Scientist: How can a small helical binder cover exposed hydrophobic side chains while satisfying the charges and backbone groups around them? That is the problem at this site on a cyclic nucleotide-binding domain-containing protein from Helicobacter.

Target sequence: MKRKALSLIGVFAHLSEKSIESLEAISKLHYLKRNGVLHYEGERIEHACFLARGKVELYKMNKNDNEMFLCYVDSESAGTRMINAFGAFVPYVAAANVRALESSEIVMLELTKLHQLVLSDIEISNALMSEFMDKLIVFKNFVNFKEMNDSTSRVAYFLL

Starting 64-residue minibinder: METKEEILDKREELRKEFKKNRKLTLDELAGYYKRVQSLLIQLIEAIEEEGDEETKAAAIIIFS

Structure prediction before any mutation:
């Protein structure tokens, strides 16, 4: 159920019982069948999505109607199972389409409700911020490596 | 406008404070969360305005 789905998500794996109950209270389970779409590029997103079971792919469409594959989010492999890490902190416009490759179970946390928990539960706050900071470090390393071969940009400046 | 050195100093201070092995107050927690939100908005804007296609793709992959 919702408790079981939350326990499978690595970001939340070490939370106390009380903190898990708080997340459970604001969470909704969303089921996708194979080829079901979670959201399309361009949609405004105001919730955090975590993959509890299954597998999704992220892709974009080009002008010629060709799909441009970006990555997978998989319940069995490495990664944090976050489908949109930005959605844990701010509303954002989806930069990619997200489609299920098999039957999938998504935990959805509405941002306004999650924000209230983050401000009142240090364990939830630390879990999300620590995970985001780790992703930011990886992105910084990418930009630093790329900068060795490119001119300076505002992105590189911001991260340096 | 902040200088590069000032931005780097502020980011490192935030990382050190967040990784401290002590209990945070609710006020400190609220401050950290708002700083992350602010940095994220700026980062999203920078990627959208100045990122090439490789950088935009990397952001999608890494933050997913």

Colleague: Every structure and outcome here is a computed prediction, untested by experiment. Each step changes the binder and is judged against the reference, the best design so far.

Scientist: Start with E12D/Q37S/I61R. Binder Glu12 has no steady partner, Gln37 touches target Phe89 and Val90, and Ile61 touches target Leu70 and Cys71. Does this favour or disfavour binding?

Colleague: It is predicted to do neither, so the start remains the reference. Ser37 keeps a hydrogen bond to the Phe89 backbone and Arg61 makes one to the Leu70 backbone, perhaps offsetting their lost packing.

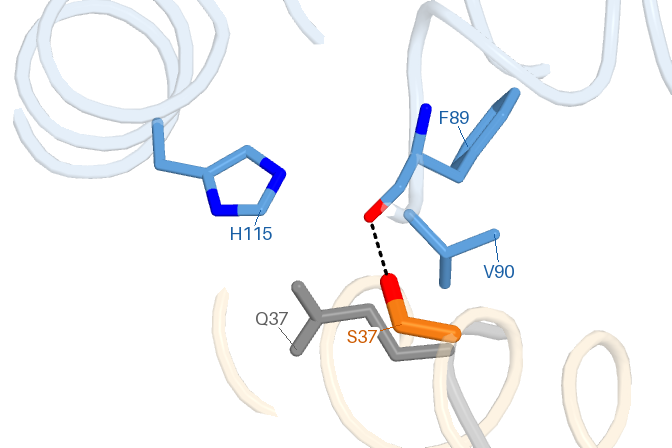
Q37S beside target Phe89, Val90 and His115, with the old side chain gray, the new one orange and target residues blue. Each close-up shows one of several predicted models, with close polar atoms joined by dashes; only those that persist from model to model count as bonds in the text.

Scientist: In A57N/I61R, binder Ala57 only grazes target Leu70, where Ile61 also rests. Would binding be unaffected?

Colleague: Yes, essentially unaffected in the prediction, and neither change is kept. Asn57 packs against Leu70 and hydrogen-bonds to target Lys60, which also pairs with binder Glu53. These extra contacts bring no evident advantage.

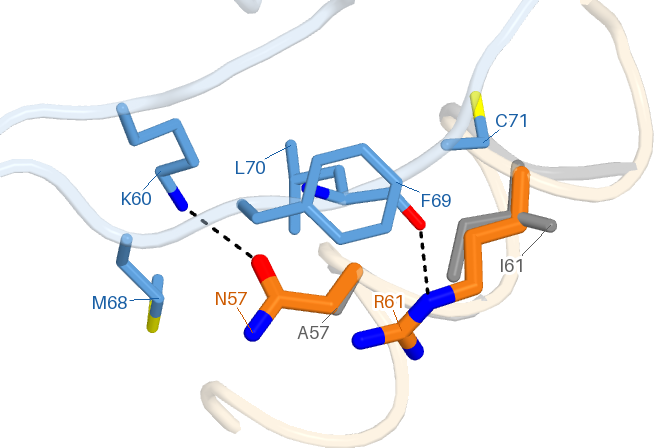
A57N/I61R near target Lys60, Leu70 and Cys71.

Scientist: A46S/A57T/I61V changes those positions along with binder Ala46, which lies against target Arg154 and Val155. Beneficial, detrimental or neutral?

Colleague: Detrimental, as modelled, so it is dropped. Ser46 has no lasting contact, Val61 retains only Cys71, and binder Arg11 loses its hydrogen bonds to the target's C-terminal backbone. Reduced packing in two places may be responsible.

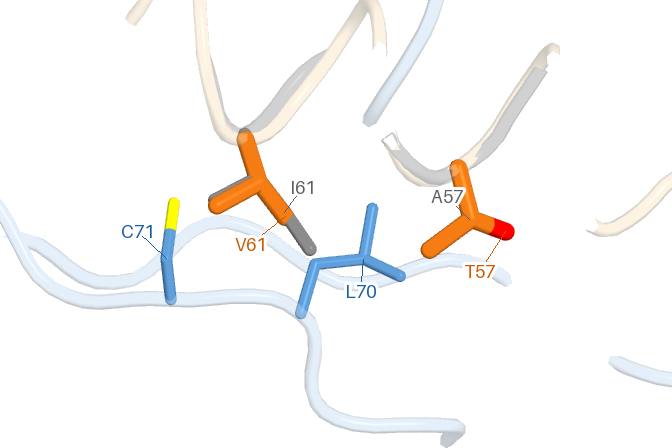
A57T/I61V beside target Leu70 and Cys71.

Scientist: On binder helix 2, Leu43 touches target Phe158 and Leu159, while Ala46 touches target Arg154 and Glu49 forms a salt bridge with it. How well does it bind after L43I/A46S/E49L?

Colleague: Less well, the prediction suggests, so the reference stands. Ile43 keeps only Leu159, Ser46 meets Phe158, and uncharged Leu49 cannot form the salt bridge. Both setbacks include A46S, but neither isolates it.

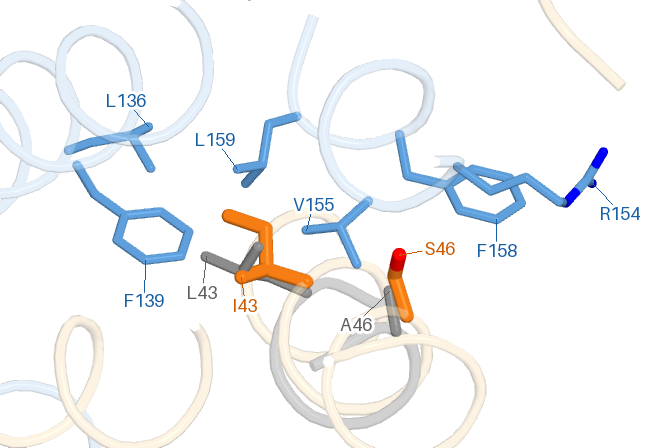
L43I/A46S near target Arg154, Val155, Phe158 and Leu159.

Scientist: Binder Lys19 pairs with target Asp134, and Leu40 sits among target Phe86, Phe89 and Phe132. Does K19E/L40I damage the interface?

Colleague: No, it is predicted to benefit binding, and it becomes the reference. Ile40 touches the same rings, while Glu19 loses the salt bridge and helix 2 sheds some contacts. Isoleucine's branching might fit better, but the contacts don't explain the gain.

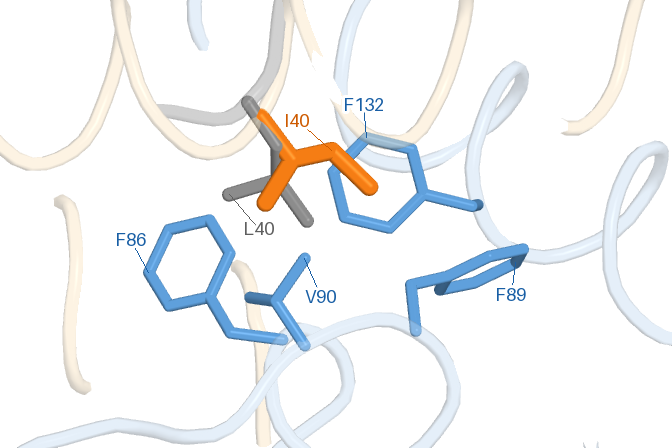
L40I among target Phe86, Phe89, Val90 and Phe132.

Scientist: What is the expected outcome of T25S/I62Q? Binder Thr25 brushes target Ile122, and Ile62 lies against target Lys135, Val138 and Phe139.

Colleague: Binding is expected to be impaired, so we keep the reference. Gln62 preserves the backbone hydrogen bond to Lys135 but stops packing against it, and binder Glu54 and Thr55 leave target Phe142. A polar amide probably suits this greasy patch poorly.

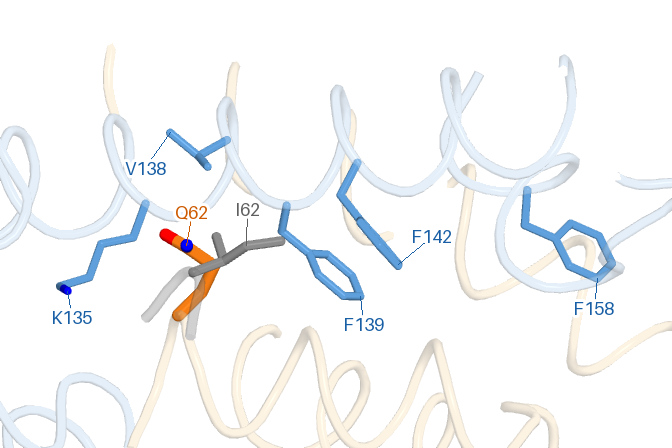
I62Q near target Lys135, Val138, Phe139 and Phe142.

Scientist: Binder Ile47 touches target Phe139, and Asp52, in a loop, pairs with target Lys146. Does I47W/D52P favour or disfavour binding?

Colleague: It strongly disfavours predicted binding and is discarded. The binder cannot be placed reliably, so there are no contacts to interpret. Tryptophan may be too bulky, while proline removes a charge and could distort the loop.

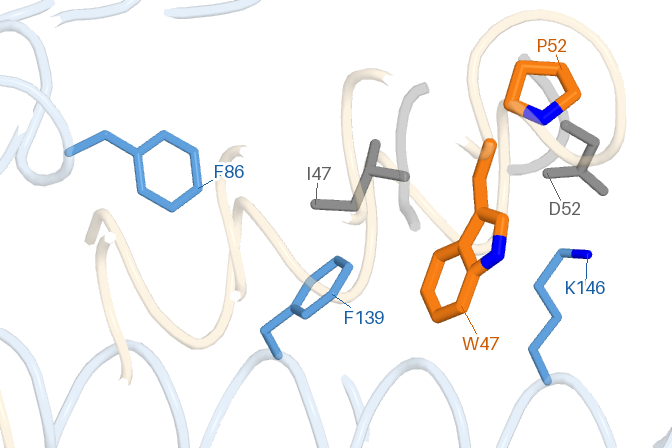
I47W/D52P laid onto the earlier design's pose, near target Phe86, Phe139 and Lys146.

Scientist: Would I41V/S64T leave binding unaffected? Binder Ile41 touches target Val90, and Ser64 hydrogen-bonds to target Ile83 and Lys135.

Colleague: Yes, computed binding is essentially unchanged, and so the reference stays. Val41 still reaches Val90. Thr64 keeps both bonds and adds packing against target Leu58, Cys71 and Ile83, suggesting room for a methyl group.

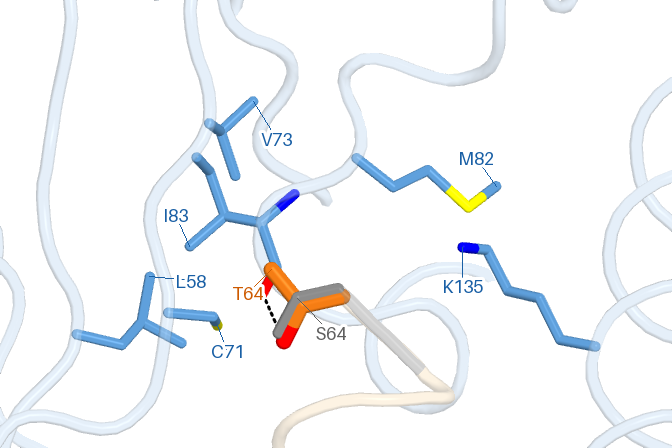
S64T near target Leu58, Cys71, Ile83 and Lys135.

Scientist: Choose a label for I40V/I47E. Binder Ile40 sits in the target's phenylalanine cluster, and Ile47 against target Phe139.

Colleague: Severely detrimental in the prediction, with no trustworthy placement, so it is rejected. Valine may underfill the cluster, and glutamate would put a charge against an aromatic ring. Both replacements of Ile47 accompany large losses, though neither comes alone.

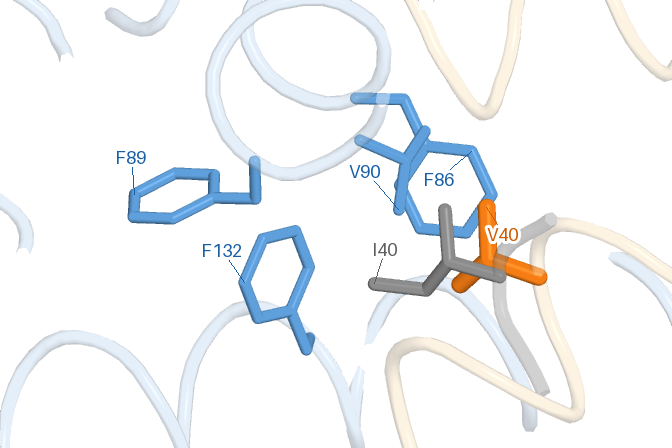
I40V among target Phe86, Phe89, Val90 and Phe132.

Scientist: How well does it bind after Y33Q/A59I/F63V? Binder Tyr33 touches target Phe89, His115, Val118 and Met129, and Ala59 touches target Phe139. Binder Phe63 nestles among target Ala85, Phe86, Phe132, Lys135, Leu136 and Phe139.

Colleague: Probably less well, as modelled, and nothing is kept. The binder shifts. Gln33 finds hydrogen bonds and Ile59 retains Phe139, but Val63 loses the whole pocket, plausibly because it is too small to replace the ring.

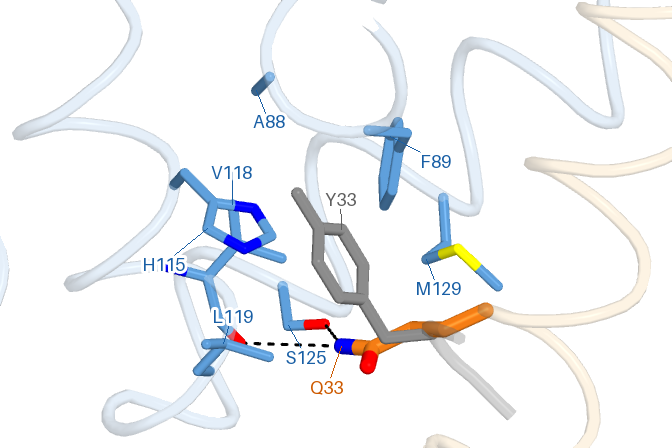
Y33Q near target Phe89, His115, Val118 and Ser125.

Scientist: Does Y33P/I40L damage the interface? Binder Tyr33 and Ile40 both contact target Phe89 from helix 2.

Colleague: Yes, predicted binding suffers greatly, and the reference holds. No dependable arrangement emerges. Leu40 is accommodated in the starting design, so suspicion falls on proline, which lacks the backbone NH that a helix needs.

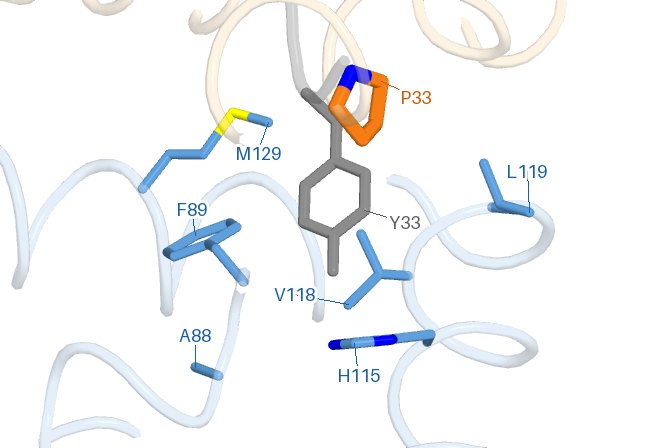
Y33P near target Ala88, Phe89, His115 and Val118.

Scientist: Give the expected outcome of K23L/Q37E. Binder Lys23 has no regular partner, while Gln37 touches target Val90 and hydrogen-bonds to the target's Phe89 backbone.

Colleague: Expected binding is comparable to the reference, which stays. Glu37 retains Val90 but cannot donate that hydrogen bond, so the bond seems dispensable.

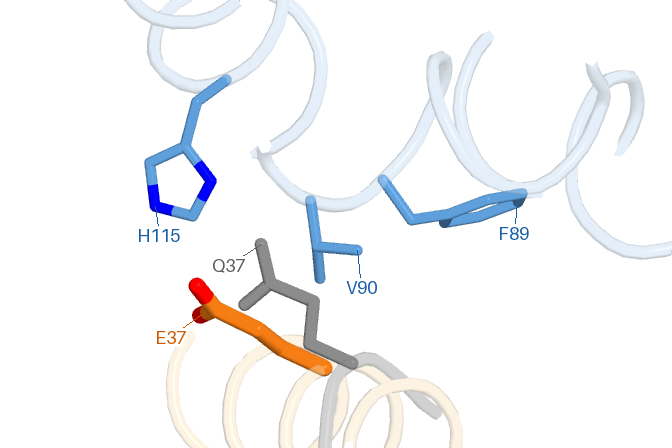
Q37E beside target Phe89, Val90 and His115.

Scientist: In the binder's first loop, Arg22 skims target Asn126 and Lys23 is free. Does R22S/K23Y favour or disfavour binding?

Colleague: Neither, by prediction, and it is not carried forward. Neither new residue engages the target steadily, which probably explains the tolerance.

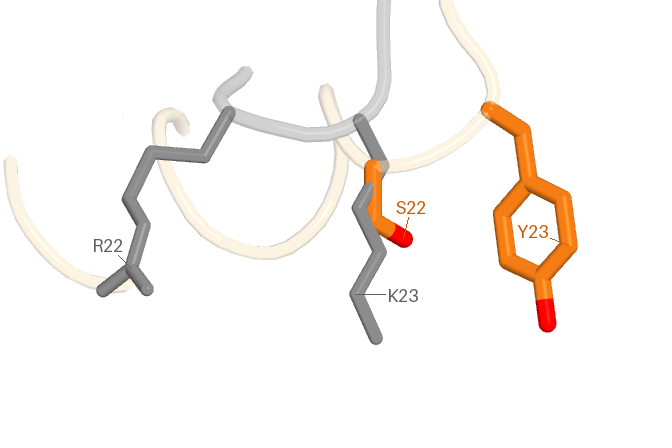
R22S/K23Y with the old binder laid onto the new pose and no target residue close enough to draw.

Scientist: Would R22Y/L24Y/Y33L leave binding unaffected? Binder Arg22 and Leu24 lightly brush target Asn126 and Ile122, while Tyr33 lies between target Phe89, His115, Val118 and Met129.

Colleague: Yes, about unaffected as computed, so we retain the reference. The new tyrosines contribute little contact, and Leu33 meets target His115, Val118 and Leu119. A helix-friendly hydrophobic residue can apparently stand in for the ring.

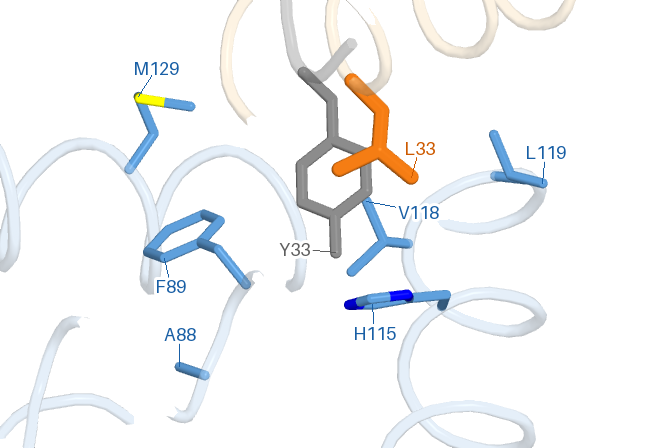
Y33L near target Phe89, His115, Val118 and Leu119.

Scientist: Which label fits R11M/L26I? In this reference, binder Arg11 has no steady contact, and Leu26 touches target Ser120.

Colleague: Beneficial, by a large predicted margin, making it the new reference. Met11 packs against target Phe132 and Leu136, and Ile26 adds target Ile122. Along binder helix 1, Leu8 now reaches Leu136, while Lys4 and Glu5 reach target Val143. Replacing a charge with a flexible hydrophobic chain may let that helix settle, though the two changes are not separated.

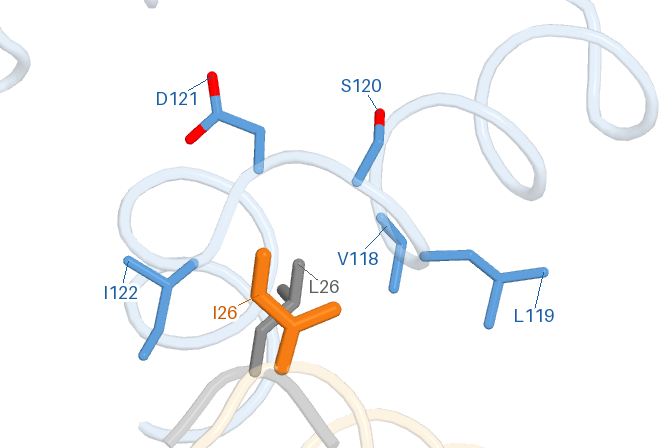
L26I beside target Leu119, Ser120 and Ile122.

Scientist: Binder Ala58 rests on target Phe142, and Ser64 hydrogen-bonds to the target's Ile83 backbone. How is binding after A58E/S64K?

Colleague: Predicted to be weaker, so the pair is dropped. Glu58 keeps Phe142. Lys64 reaches target Cys71 and Val73 but loses the Ile83 bond, and binder Phe63 stops packing against target Ala85. The long lysine may disturb the binder's tip.

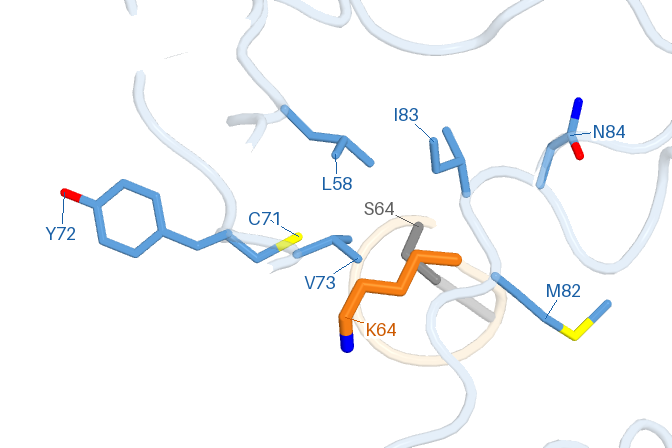
S64K near target Cys71, Val73 and Ile83.

Scientist: Does L29N/V36L/A57N damage the interface? Binder Leu29 touches target Ile122, Ser125 and Asn126; Val36 touches target Phe89, Met129 and Phe132; Ala57 grazes target Leu70.

Colleague: No, modelled binding benefits, and this becomes the reference. Asn29 hydrogen-bonds to target Ser125 and the Val118 backbone, the longer Leu36 adds target Met133, and Asn57 bonds to target Lys60. A57N brings no gain alongside I61R, so the other changes may matter more.

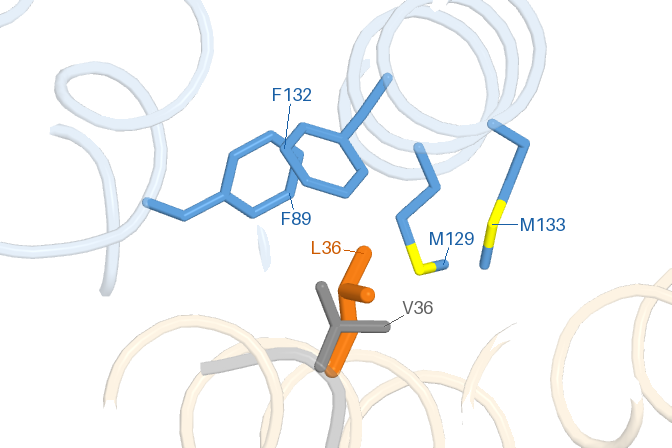
V36L among target Phe89, Met129, Phe132 and Met133.

Scientist: What should we expect from E12D/A58E? Binder Glu12 now touches target Lys140, and Ala58 still touches target Phe142.

Colleague: Predicted binding is comparable, leaving the reference in place. Both new residues keep those partners. That points to S64K as the likelier cause of the earlier loss, although the reference differs.

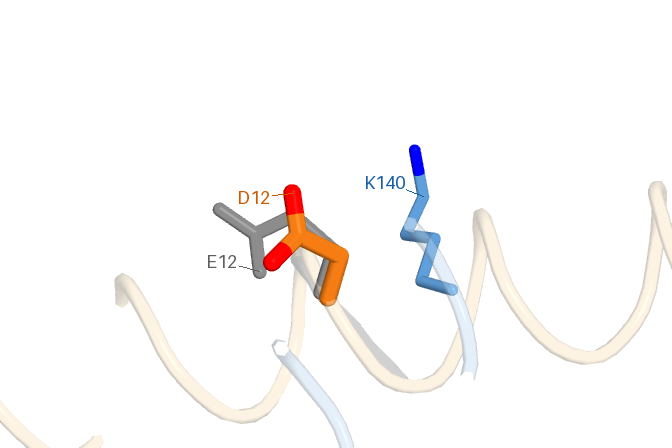
E12D beside target Lys140.

Scientist: Does Y33H/K34M favour or disfavour binding? Binder Tyr33 occupies its usual patch and hydrogen-bonds to the target's Ala88 backbone, while Lys34 touches target Leu119.

Colleague: It does neither in the prediction and is not adopted. His33 keeps only target Phe89 and Val118, and Met34 keeps Leu119. The smaller ring appears sufficient.

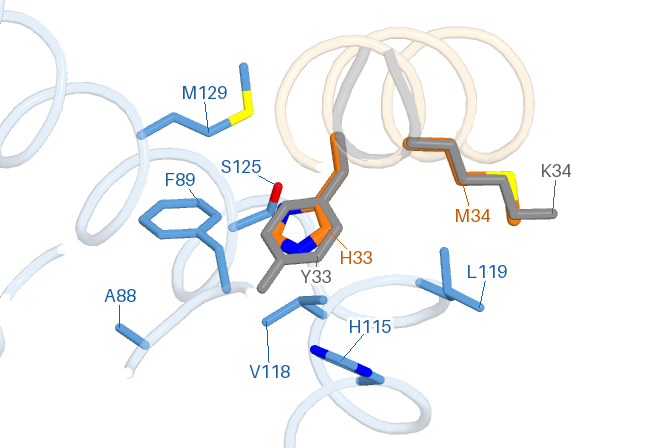
Y33H/K34M near target Phe89, Val118 and Leu119.

Scientist: Which design is best overall?

Colleague: The one carrying R11M/K19E/L26I/L29N/V36L/L40I/A57N, predicted to bind far better than the start, with a confidently modelled interface.

Its sequence: METKEEILDKMEELRKEFEKNRKLTIDENAGYYKRLQSLIIQLIEAIEEEGDEETKNAAIIIFS

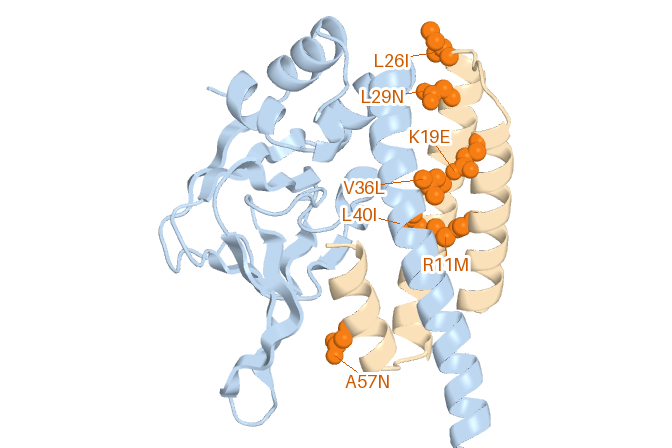
The whole final complex, with the target pale blue, the binder pale orange and side chains that differ from the start as orange spheres.

Scientist: So what does this target want from a binder?

Colleague: The predictions favour hydrophobic cover over target Phe86, Phe89, Phe132, Leu136 and Phe139, supplied by binder Met11, Leu36, Ile40, Ile47, Ile62 and the large ring of Phe63. The starting contacts with the target's C-terminal stretch, Arg154 to Leu160, are absent from the best design.

Around that core they favour polar partners: binder Asn29 for target Ser125, binder Asp52 for target Lys146, and a small hydroxyl-bearing residue at binder position 64 for the target's Ile83 backbone. Binder position 33 accepts tyrosine, leucine or histidine, and loop positions 22 to 24 are permissive.

Since the changes come in groups, the warnings are inferences. In the binder, the predictions favour avoiding proline at 33 or 52, great bulk or charge at 47, a polar residue at 62, a small one at 63 and lysine at 64.